# Fitting a minibinder to a thioredoxin family protein

A tryptophan, bearing the largest ring system of any amino acid, sat in a loop at the binding site of our target, a thioredoxin family protein from Thermoprotei.

The target sequence: MAKKLVLVTTDWAPFSGKLARICEEEAAKAGAEFEIRKDDWVYLTKHGEVDELGGADVPQVFVEEEGTVRHILTRVPLDERGKPNFEEARRKIAEALSG

The starting binder, 68 residues long: GLSLEEKQAKGLEYAERNIKRYVAKGWTEDSLQNMLDNFIENGLPLSDAQAEYLRERIKELVAEAAAQ

Backbone model:
């Protein structure tokens, strides 16, 4: 059973385009399927991370495998200067798709 | 889809939630202003008035945290 990488996001979330490209690239490398679920708040309610402010934020990335859903990432990580760290996001996604 | 105004309301909520998150983690005003700049550059929909509000809000929240 192949793994499926799932990105849940919205049109207004920053960095979504770059993160989607990273997800697509890493899924292709791993032979996994890739799906974008836009505005899927139900999926986030069921499987997503809730932050300390009580909200399910976007974007979030998951791996589906054998009927299970694993949460991998919430938001593109930021470095201490406030800049997006896309390579950390890529590393986490690649690691989640390994093995 | 959402209208521009509805997207801008979502953008404002998103930005303020993230500002509060990183103020709680001890980020400096400069880092928070950089974060907001990066959000805007990368497609977060905000009006000019909303962006100005958020820049002042960052100052307020950092000052409040420093007073703790």
């Amino acid at each position: 059973m192949a793994k499926k990488l799932v990105l849940v996001t919205t049109d207004w979330a920053p960095f979504s385009g770059k993160l989607a490209r990273i997800c697509e690239e890493e899924a292709a490398k791993a032979g996994a399927e890739f799906e974008i679920r836009k505005d899927d708040w139900v999926y986030l309610t069921k499987h997503g991370e809730v932050d300390e402010l009580g909200g399910a934020d976007v974007p979030q990335v998951f791996v589906e495998e054998e009927g299970t859903v694993r949460h991998i990432l919430t938001r593109v990580p930021l470095d201490e200067r406030g800049k997006p760290n896309f390579e950390e996001a890529r590393r986490k996604i690649a690691e989640a798709l390994s093995g | 889809g959402l209208s521009l105004e509805e997207k801008q309301a979502k953008g404002l909520e998103y930005a303020e939630r993230n500002i509060k998150r990183y103020v709680a983690k001890g980020w400096t005003e400069d880092s928070l202003q950089n974060m907001l700049d990066n959000f805007i550059e990368n497609g977060l929909p905000l009006s000019d008035a909303q962006a100005e509000y958020l820049r002042e809000r960052i100052k307020e929240l950092v000052a409040e945290a420093a007073a703790q």

All structures here were computed, and every effect on binding was a prediction drawn from a model's assessment of the interface, never a measurement.

That tryptophan was the target's Trp12, which formed a nonpolar patch with Pro14 and Phe15. The binder covered it with Lys10 and Tyr14 from helix 1, Phe39 and Asn42 from helix 2, and loop residues Leu44 and Pro45. Binder Arg17 and Arg21 paired with target Asp57, while binder Tyr22, Trp27 and Met35 gathered around target Leu78.

Each candidate was made from the best design up to that point, the parent sequence.

## 1. Asn38 to Ala

Changing binder Asn38 to Ala, in helix 2, was predicted to boost binding. The asparagine had rested against target Pro84, whereas alanine met target Phe15. A methyl group plausibly suited these nonpolar neighbours better than an amide. Although binder Arg17 lost its salt bridge to target Asp57, Ala38 was carried forward.

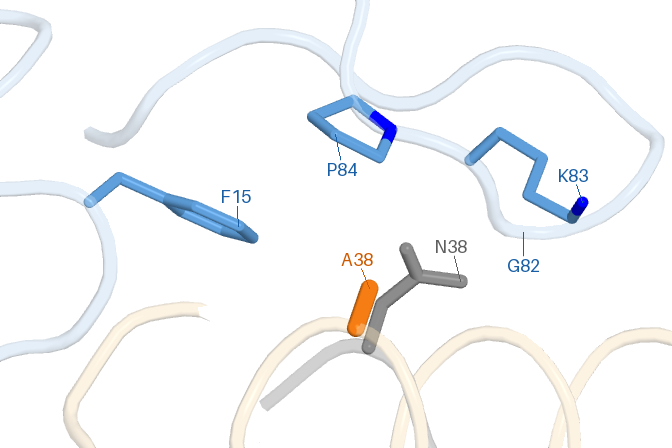
Binder Asn38 to Ala near target Phe15 and Pro84, with the old side chain gray, the new one orange and target residues blue. Throughout, dashed lines are the polar contacts of just the one model drawn; the description keeps to bonds found in a majority of the models.

## 2. Tyr14 to Arg

The helix 1 substitution Tyr14 to Arg scored far below the parent sequence. Tyrosine had lain against target Trp12, Pro14 and Asp57 and hydrogen-bonded to the Val58 backbone. With arginine, the binder could not be placed reliably, perhaps because a flexible, charged chain replaced the ring poorly. Tyr14 stayed.

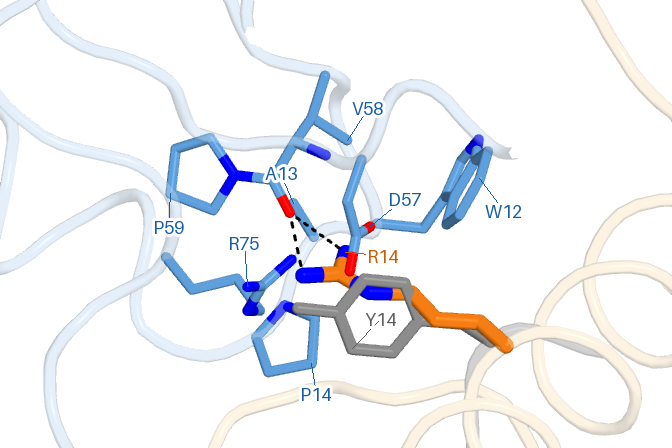
Binder Tyr14 to Arg, with target Trp12, Pro14, Asp57 and Val58.

## 3. Leu44 to Ala

Leu44 to Ala, in a binder loop, outperformed the parent sequence in silico. Leucine had leaned on target Pro14, which alanine only grazed, and the salt bridge from binder Arg17 to target Asp57 returned. Removing bulk may have let the binder settle more comfortably. Ala44 joined Ala38 in the parent sequence.

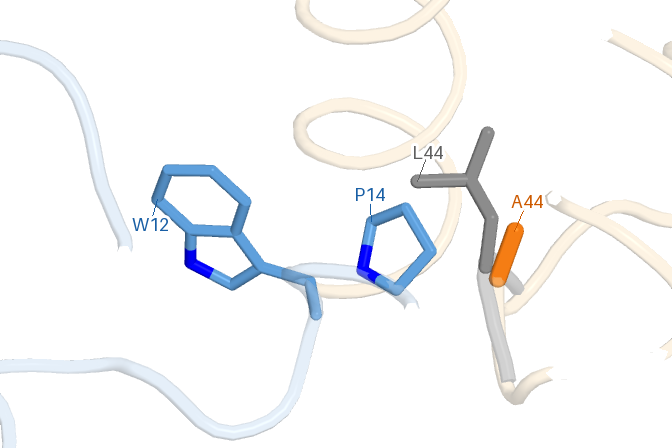
Binder Leu44 to Ala beside target Trp12 and Pro14.

## 4. Gly11 to Ala

With Gly11 to Ala in helix 1, the candidate scored below the parent sequence and was dropped. Both residues merely brushed target Trp12, so the contacts did not explain the decline.

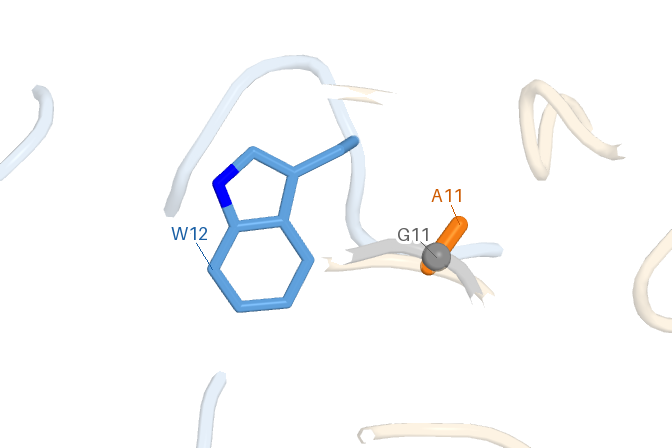
Binder Gly11 to Ala next to target Trp12.

## 5. Lys7 to Tyr

Lys7 to Tyr, also in helix 1, was predicted to diminish binding sharply. Lysine had formed a salt bridge with target Asp11. Tyrosine offered a hydrogen bond instead and reached target Trp12, while binder Met35 lost a backbone hydrogen bond to target Gly82. The new aromatic contact apparently could not repay those losses, and Lys7 remained.

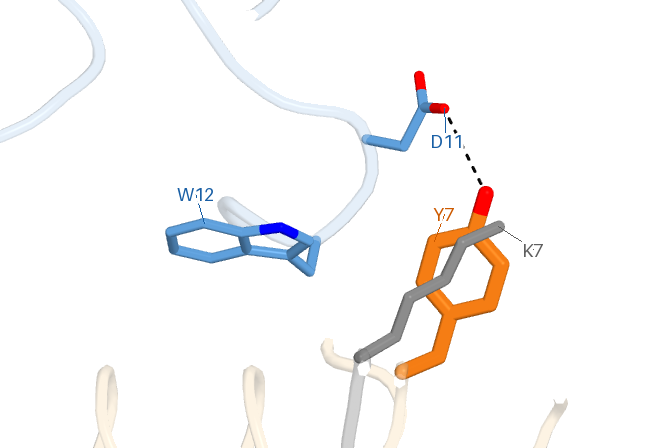
Binder Lys7 to Tyr, with target Asp11 and Trp12.

## 6. Lys10 to His, Asn18 to Gln, Asn42 to Tyr

A candidate combining Lys10 to His, Asn18 to Gln and Asn42 to Tyr scored above the parent sequence. In helix 1, His10 preserved the contact with target Trp12, and Gln18 hydrogen-bonded to target Asp57, where the shorter asparagine had only skimmed target Arg75.

In helix 2, Tyr42 gave up a backbone hydrogen bond with target Phe15 but spread across Pro14, Phe15 and Phe86, natural partners for a ring. Elsewhere, binder Leu2, Tyr14 and Ala44 gained contacts with target Trp12, Ala13 and Pro14, respectively. No substitution could be credited alone, and all three were kept.

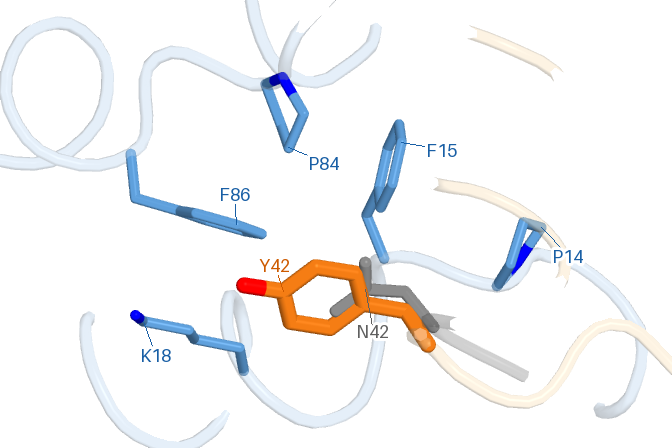
Binder Asn42 to Tyr among target Pro14, Phe15, Pro84 and Phe86.

## 7. Tyr14 to Asp

The binder carrying Tyr14 to Asp underperformed in silico. Aspartate still touched target Trp12 and gained a salt bridge with Arg75, but it let go of Ala13, Pro14 and Val58 and brought its negative charge near the target's Asp57. Lost packing and repulsion probably outweighed the new pairing, and the candidate was set aside.

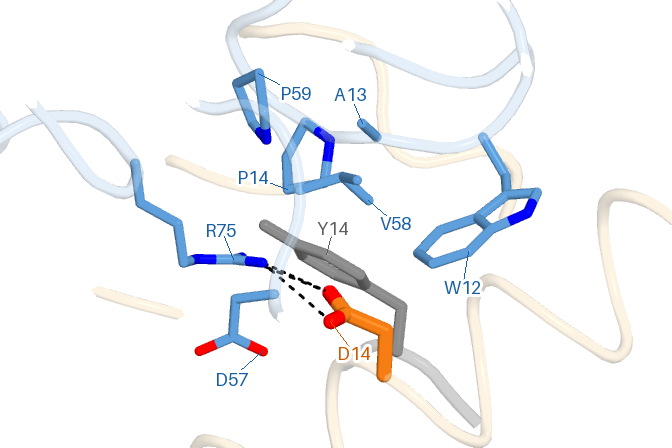
Binder Tyr14 to Asp, with target Trp12, Asp57, Val58 and Arg75.

## 8. Phe39 to Ile

In helix 2, Phe39 to Ile scored far below the parent sequence. Both side chains met target Pro14 and Phe15, but binder Tyr14 now lost target Ala13 and its hydrogen bond to Val58. Exchanging a flat ring for a branched chain may have disturbed the seating of the neighbouring helix. Phe39 was retained.

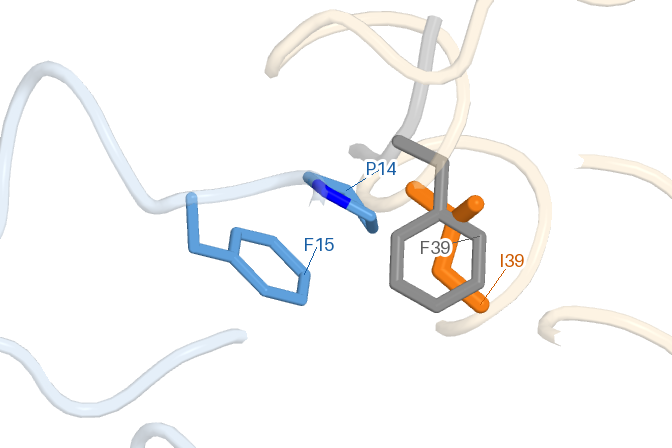
Binder Phe39 to Ile beside target Pro14 and Phe15.

## 9. Tyr14 to Lys

Tyr14 to Lys was predicted to diminish binding greatly and was not adopted. Lysine kept the contacts with target Trp12 and Pro14 and the hydrogen bond to Val58. It also paired with target Asp57, while binder Arg21 lost its own salt bridge there. The two cations may have competed, and a hydrogen bond without the ring seemed insufficient.

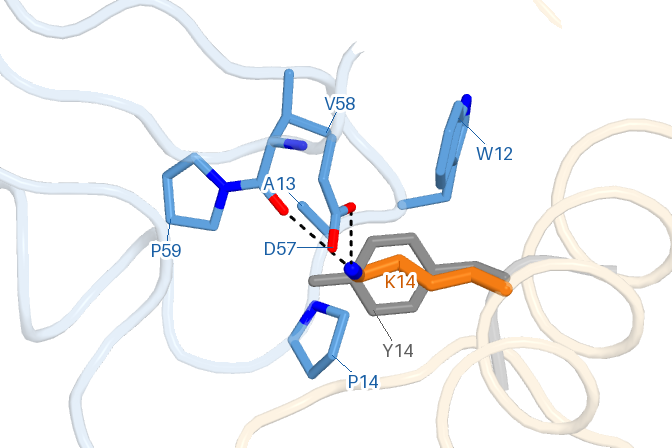
Binder Tyr14 to Lys, with target Trp12, Pro14, Asp57 and Val58.

## 10. Tyr22 to Phe, Trp27 to Ser, Phe39 to Tyr

Together, Tyr22 to Phe, Trp27 to Ser and Phe39 to Tyr underperformed badly in silico. Binder Phe22 still met target Leu78, and binder Tyr39 still met target Pro14 and Phe15. In the binder's loop, however, serine lost tryptophan's hold on target Leu78 and Gly82, and nearby Ser31 lost its hydrogen bond to target Glu80. The missing indole was a likely cause, though never tested alone. None of the three was kept.

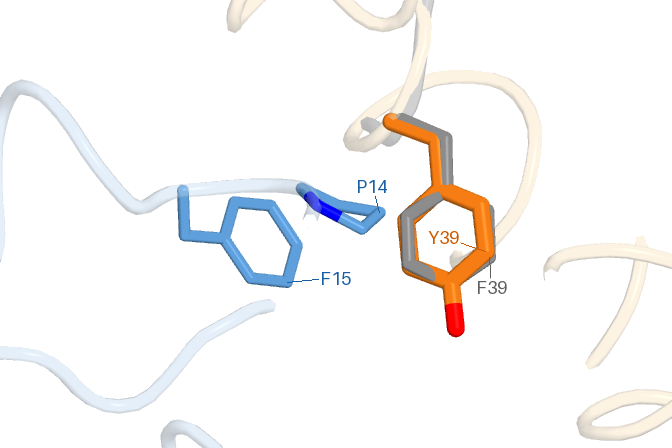
Binder Phe39 to Tyr beside target Pro14 and Phe15.

## 11. Arg17 to Met, Ser31 to Thr, Ala44 to Glu

The combination of Arg17 to Met, Ser31 to Thr and Ala44 to Glu scored below the parent sequence and was discarded. Methionine surrendered the salt bridge to target Asp57. Threonine stayed against target Arg81 but lost the hydrogen bond to the Glu80 backbone, and glutamate placed a charge by the target's nonpolar Pro14. Any of these could have contributed.

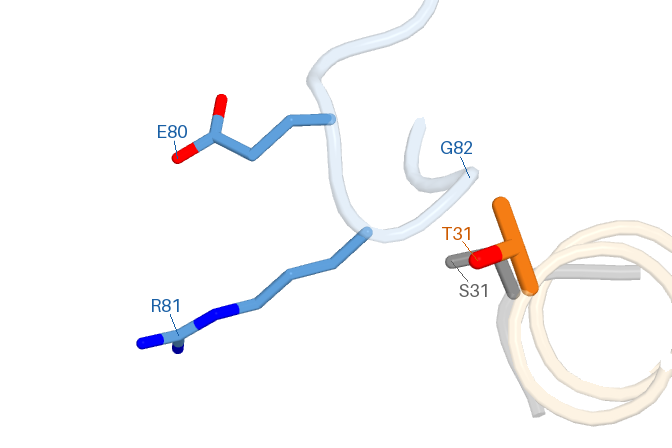
Binder Ser31 to Thr, with target Glu80, Arg81 and Gly82.

## 12. Arg21 to Lys

Arg21 to Lys, in helix 1, was predicted to diminish binding substantially. Arginine had bridged to target Asp57 and lain against target Arg75. Lysine did neither, yet remained near the positive charge of Arg75. The reach and flat guanidinium group of arginine probably mattered beyond charge alone, and Arg21 stayed.

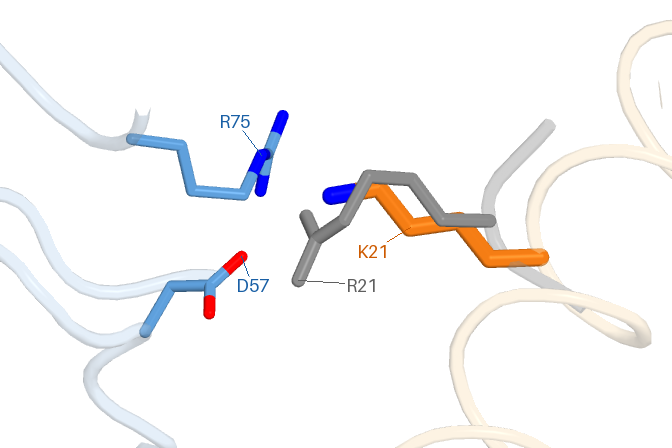
Binder Arg21 to Lys near target Asp57 and Arg75.

## 13. His10 to Trp

With His10 to Trp, the binder scored far below the parent sequence. Histidine had touched target Trp12, and tryptophan extended to Thr10, Ala13 and Pro14 as well. Meanwhile, binder Tyr14 lost its packing against target Trp12, Ala13 and Val58. The larger ring seemed to gain ground at its neighbour's expense, and His10 was retained.

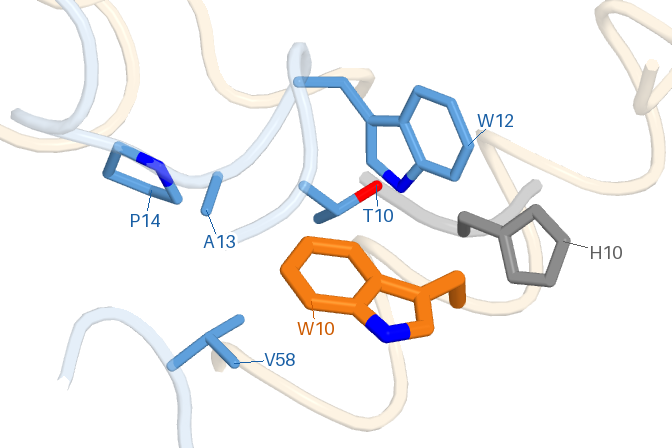
Binder His10 to Trp, with target Thr10, Trp12, Ala13 and Pro14.

## 14. Leu2 to Lys

Leu2 to Lys, in the binder's opening loop, scored about level with the parent sequence. Either side chain rested on target Trp12, presumably because lysine's hydrocarbon stem could stand in for leucine. The parent sequence went unchanged.

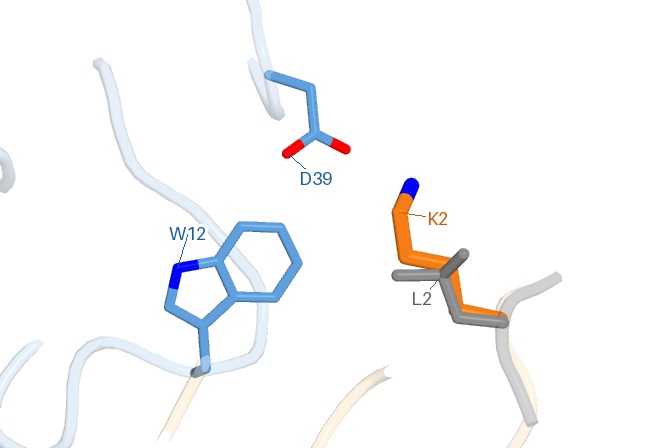
Binder Leu2 to Lys, with target Trp12 and Asp39.

## 15. Asn34 to Thr

Asn34 to Thr, in helix 2, left predicted binding essentially unchanged. Asparagine had hydrogen-bonded to the backbone of target Arg81 and touched Gly82. Threonine lay along Arg81, Gly82 and Lys83 without that bond. It looked like an even trade, and Asn34 remained.

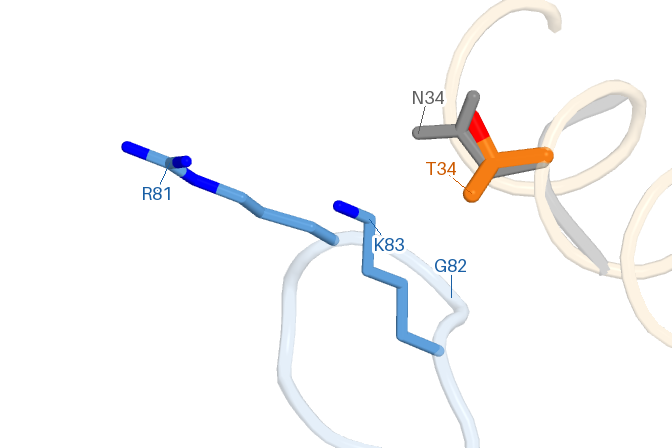
Binder Asn34 to Thr beside target Arg81, Gly82 and Lys83.

## 16. Tyr14 to Arg, Ser31 to Glu, Asn34 to His

A candidate bearing Tyr14 to Arg, Ser31 to Glu and Asn34 to His underperformed severely in silico and was dropped. The original residues had hydrogen-bonded to the target backbone at Val58, Glu80 and Arg81, respectively. No dependable arrangement emerged for their replacements. Arg14 alone had behaved similarly in an earlier parent sequence, so it may have been enough.

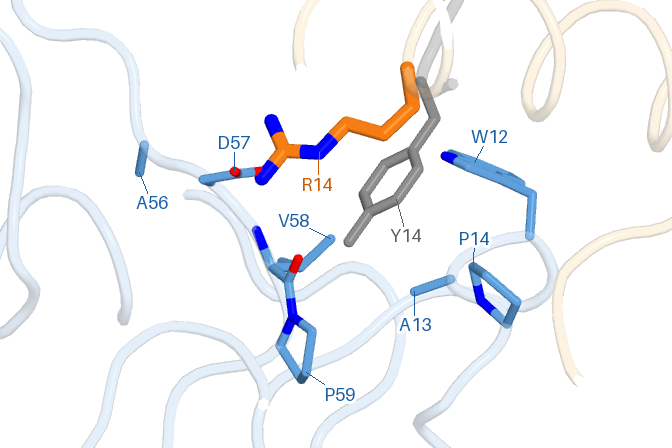
Binder Tyr14 to Arg, laid onto the earlier design's pose, with target Trp12, Pro14, Asp57 and Val58.

## 17. Phe39 to Leu

Phe39 to Leu scored far below the parent sequence and was not kept. Leucine maintained contact with target Pro14 and Phe15, but binder Leu2 parted from target Trp12, and binder Tyr14 from target Ala13. As with isoleucine, hydrophobicity alone seemed unable to replace the shape of the phenyl ring.

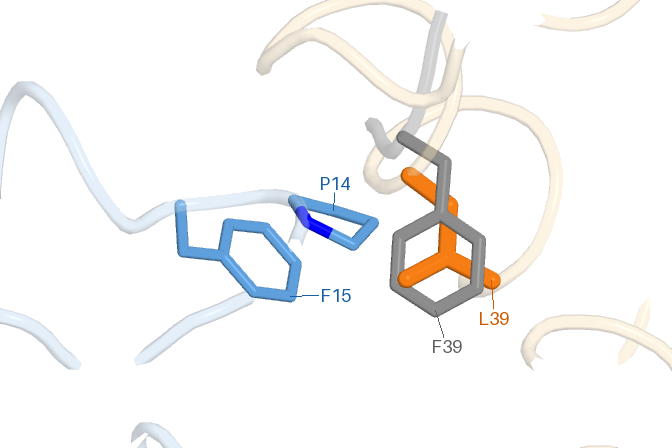
Binder Phe39 to Leu beside target Pro14 and Phe15.

## 18. Lys7 to Arg, His10 to Ile, Gln18 to Met

The helix 1 substitutions Lys7 to Arg, His10 to Ile and Gln18 to Met were jointly predicted to diminish binding steeply. The old residues had engaged target Asp11, Trp12 and Asp57, respectively. The new complex was too uncertain for its contacts to explain the result, and the parent sequence stood.

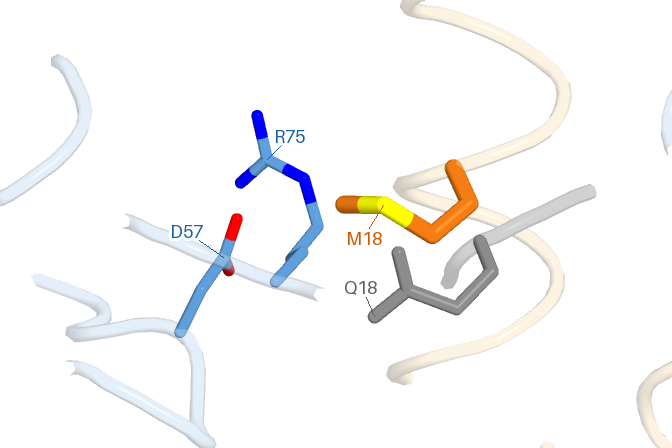
Binder Gln18 to Met, with target Asp57 and Arg75.

## 19. Tyr14 to Met

Tyr14 to Met underperformed in silico by a wide margin. Methionine reached target Trp12 and Pro14 but lost Ala13 and Val58, including the backbone hydrogen bond. Like the other replacements here, it apparently could not supply both a rigid ring and a polar tip. Tyr14 stayed.

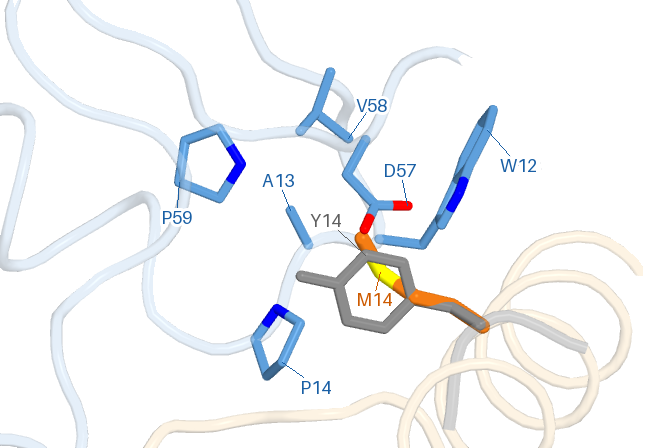
Binder Tyr14 to Met, with target Trp12, Ala13, Pro14 and Val58.

## The resulting design

Candidate 6 was the overall best, scoring far above the starting binder with a confidently predicted interface. It carried Lys10 to His, Asn18 to Gln, Asn38 to Ala, Asn42 to Tyr and Leu44 to Ala.

Its sequence: GLSLEEKQAHGLEYAERQIKRYVAKGWTEDSLQNMLDAFIEYGAPLSDAQAEYLRERIKELVAEAAAQ

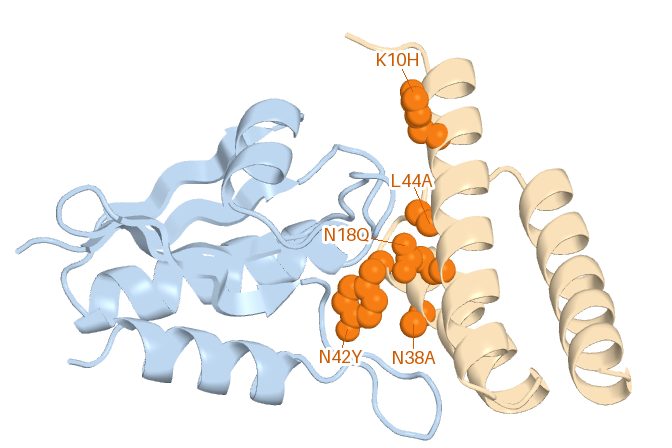
The whole final complex, with the target pale blue, the binder pale orange and side chains that differ from the start as orange spheres.

## What this target wanted from a binder

The predictions favored well-fitted aromatic rings over the target's Trp12, Pro14 and Phe15. Binder position 14 called for tyrosine, which combined packing with a hydrogen bond to target Val58, and position 39 for phenylalanine. Nearby, alanine was preferred to the larger starting residues at binder positions 38 and 44. Binder His10, Gln18 and Tyr42 were favored as a group.

Facing target Asp57, the predictions favored arginine at binder position 21, and facing target Asp11, lysine over tyrosine at position 7. Binder Arg17, Trp27 and Ser31 also seemed worth keeping for their contacts with target Asp57, Leu78 and Glu80, respectively, though that evidence came only from combined substitutions. Binder position 2 tolerated lysine, and position 34 threonine.

The binder choices to avoid, according to the predictions, were charged residues or methionine at 14, branched aliphatic chains at 39, lysine at 21, alanine at 11, and tryptophan at 10, whose added bulk appeared to displace Tyr14.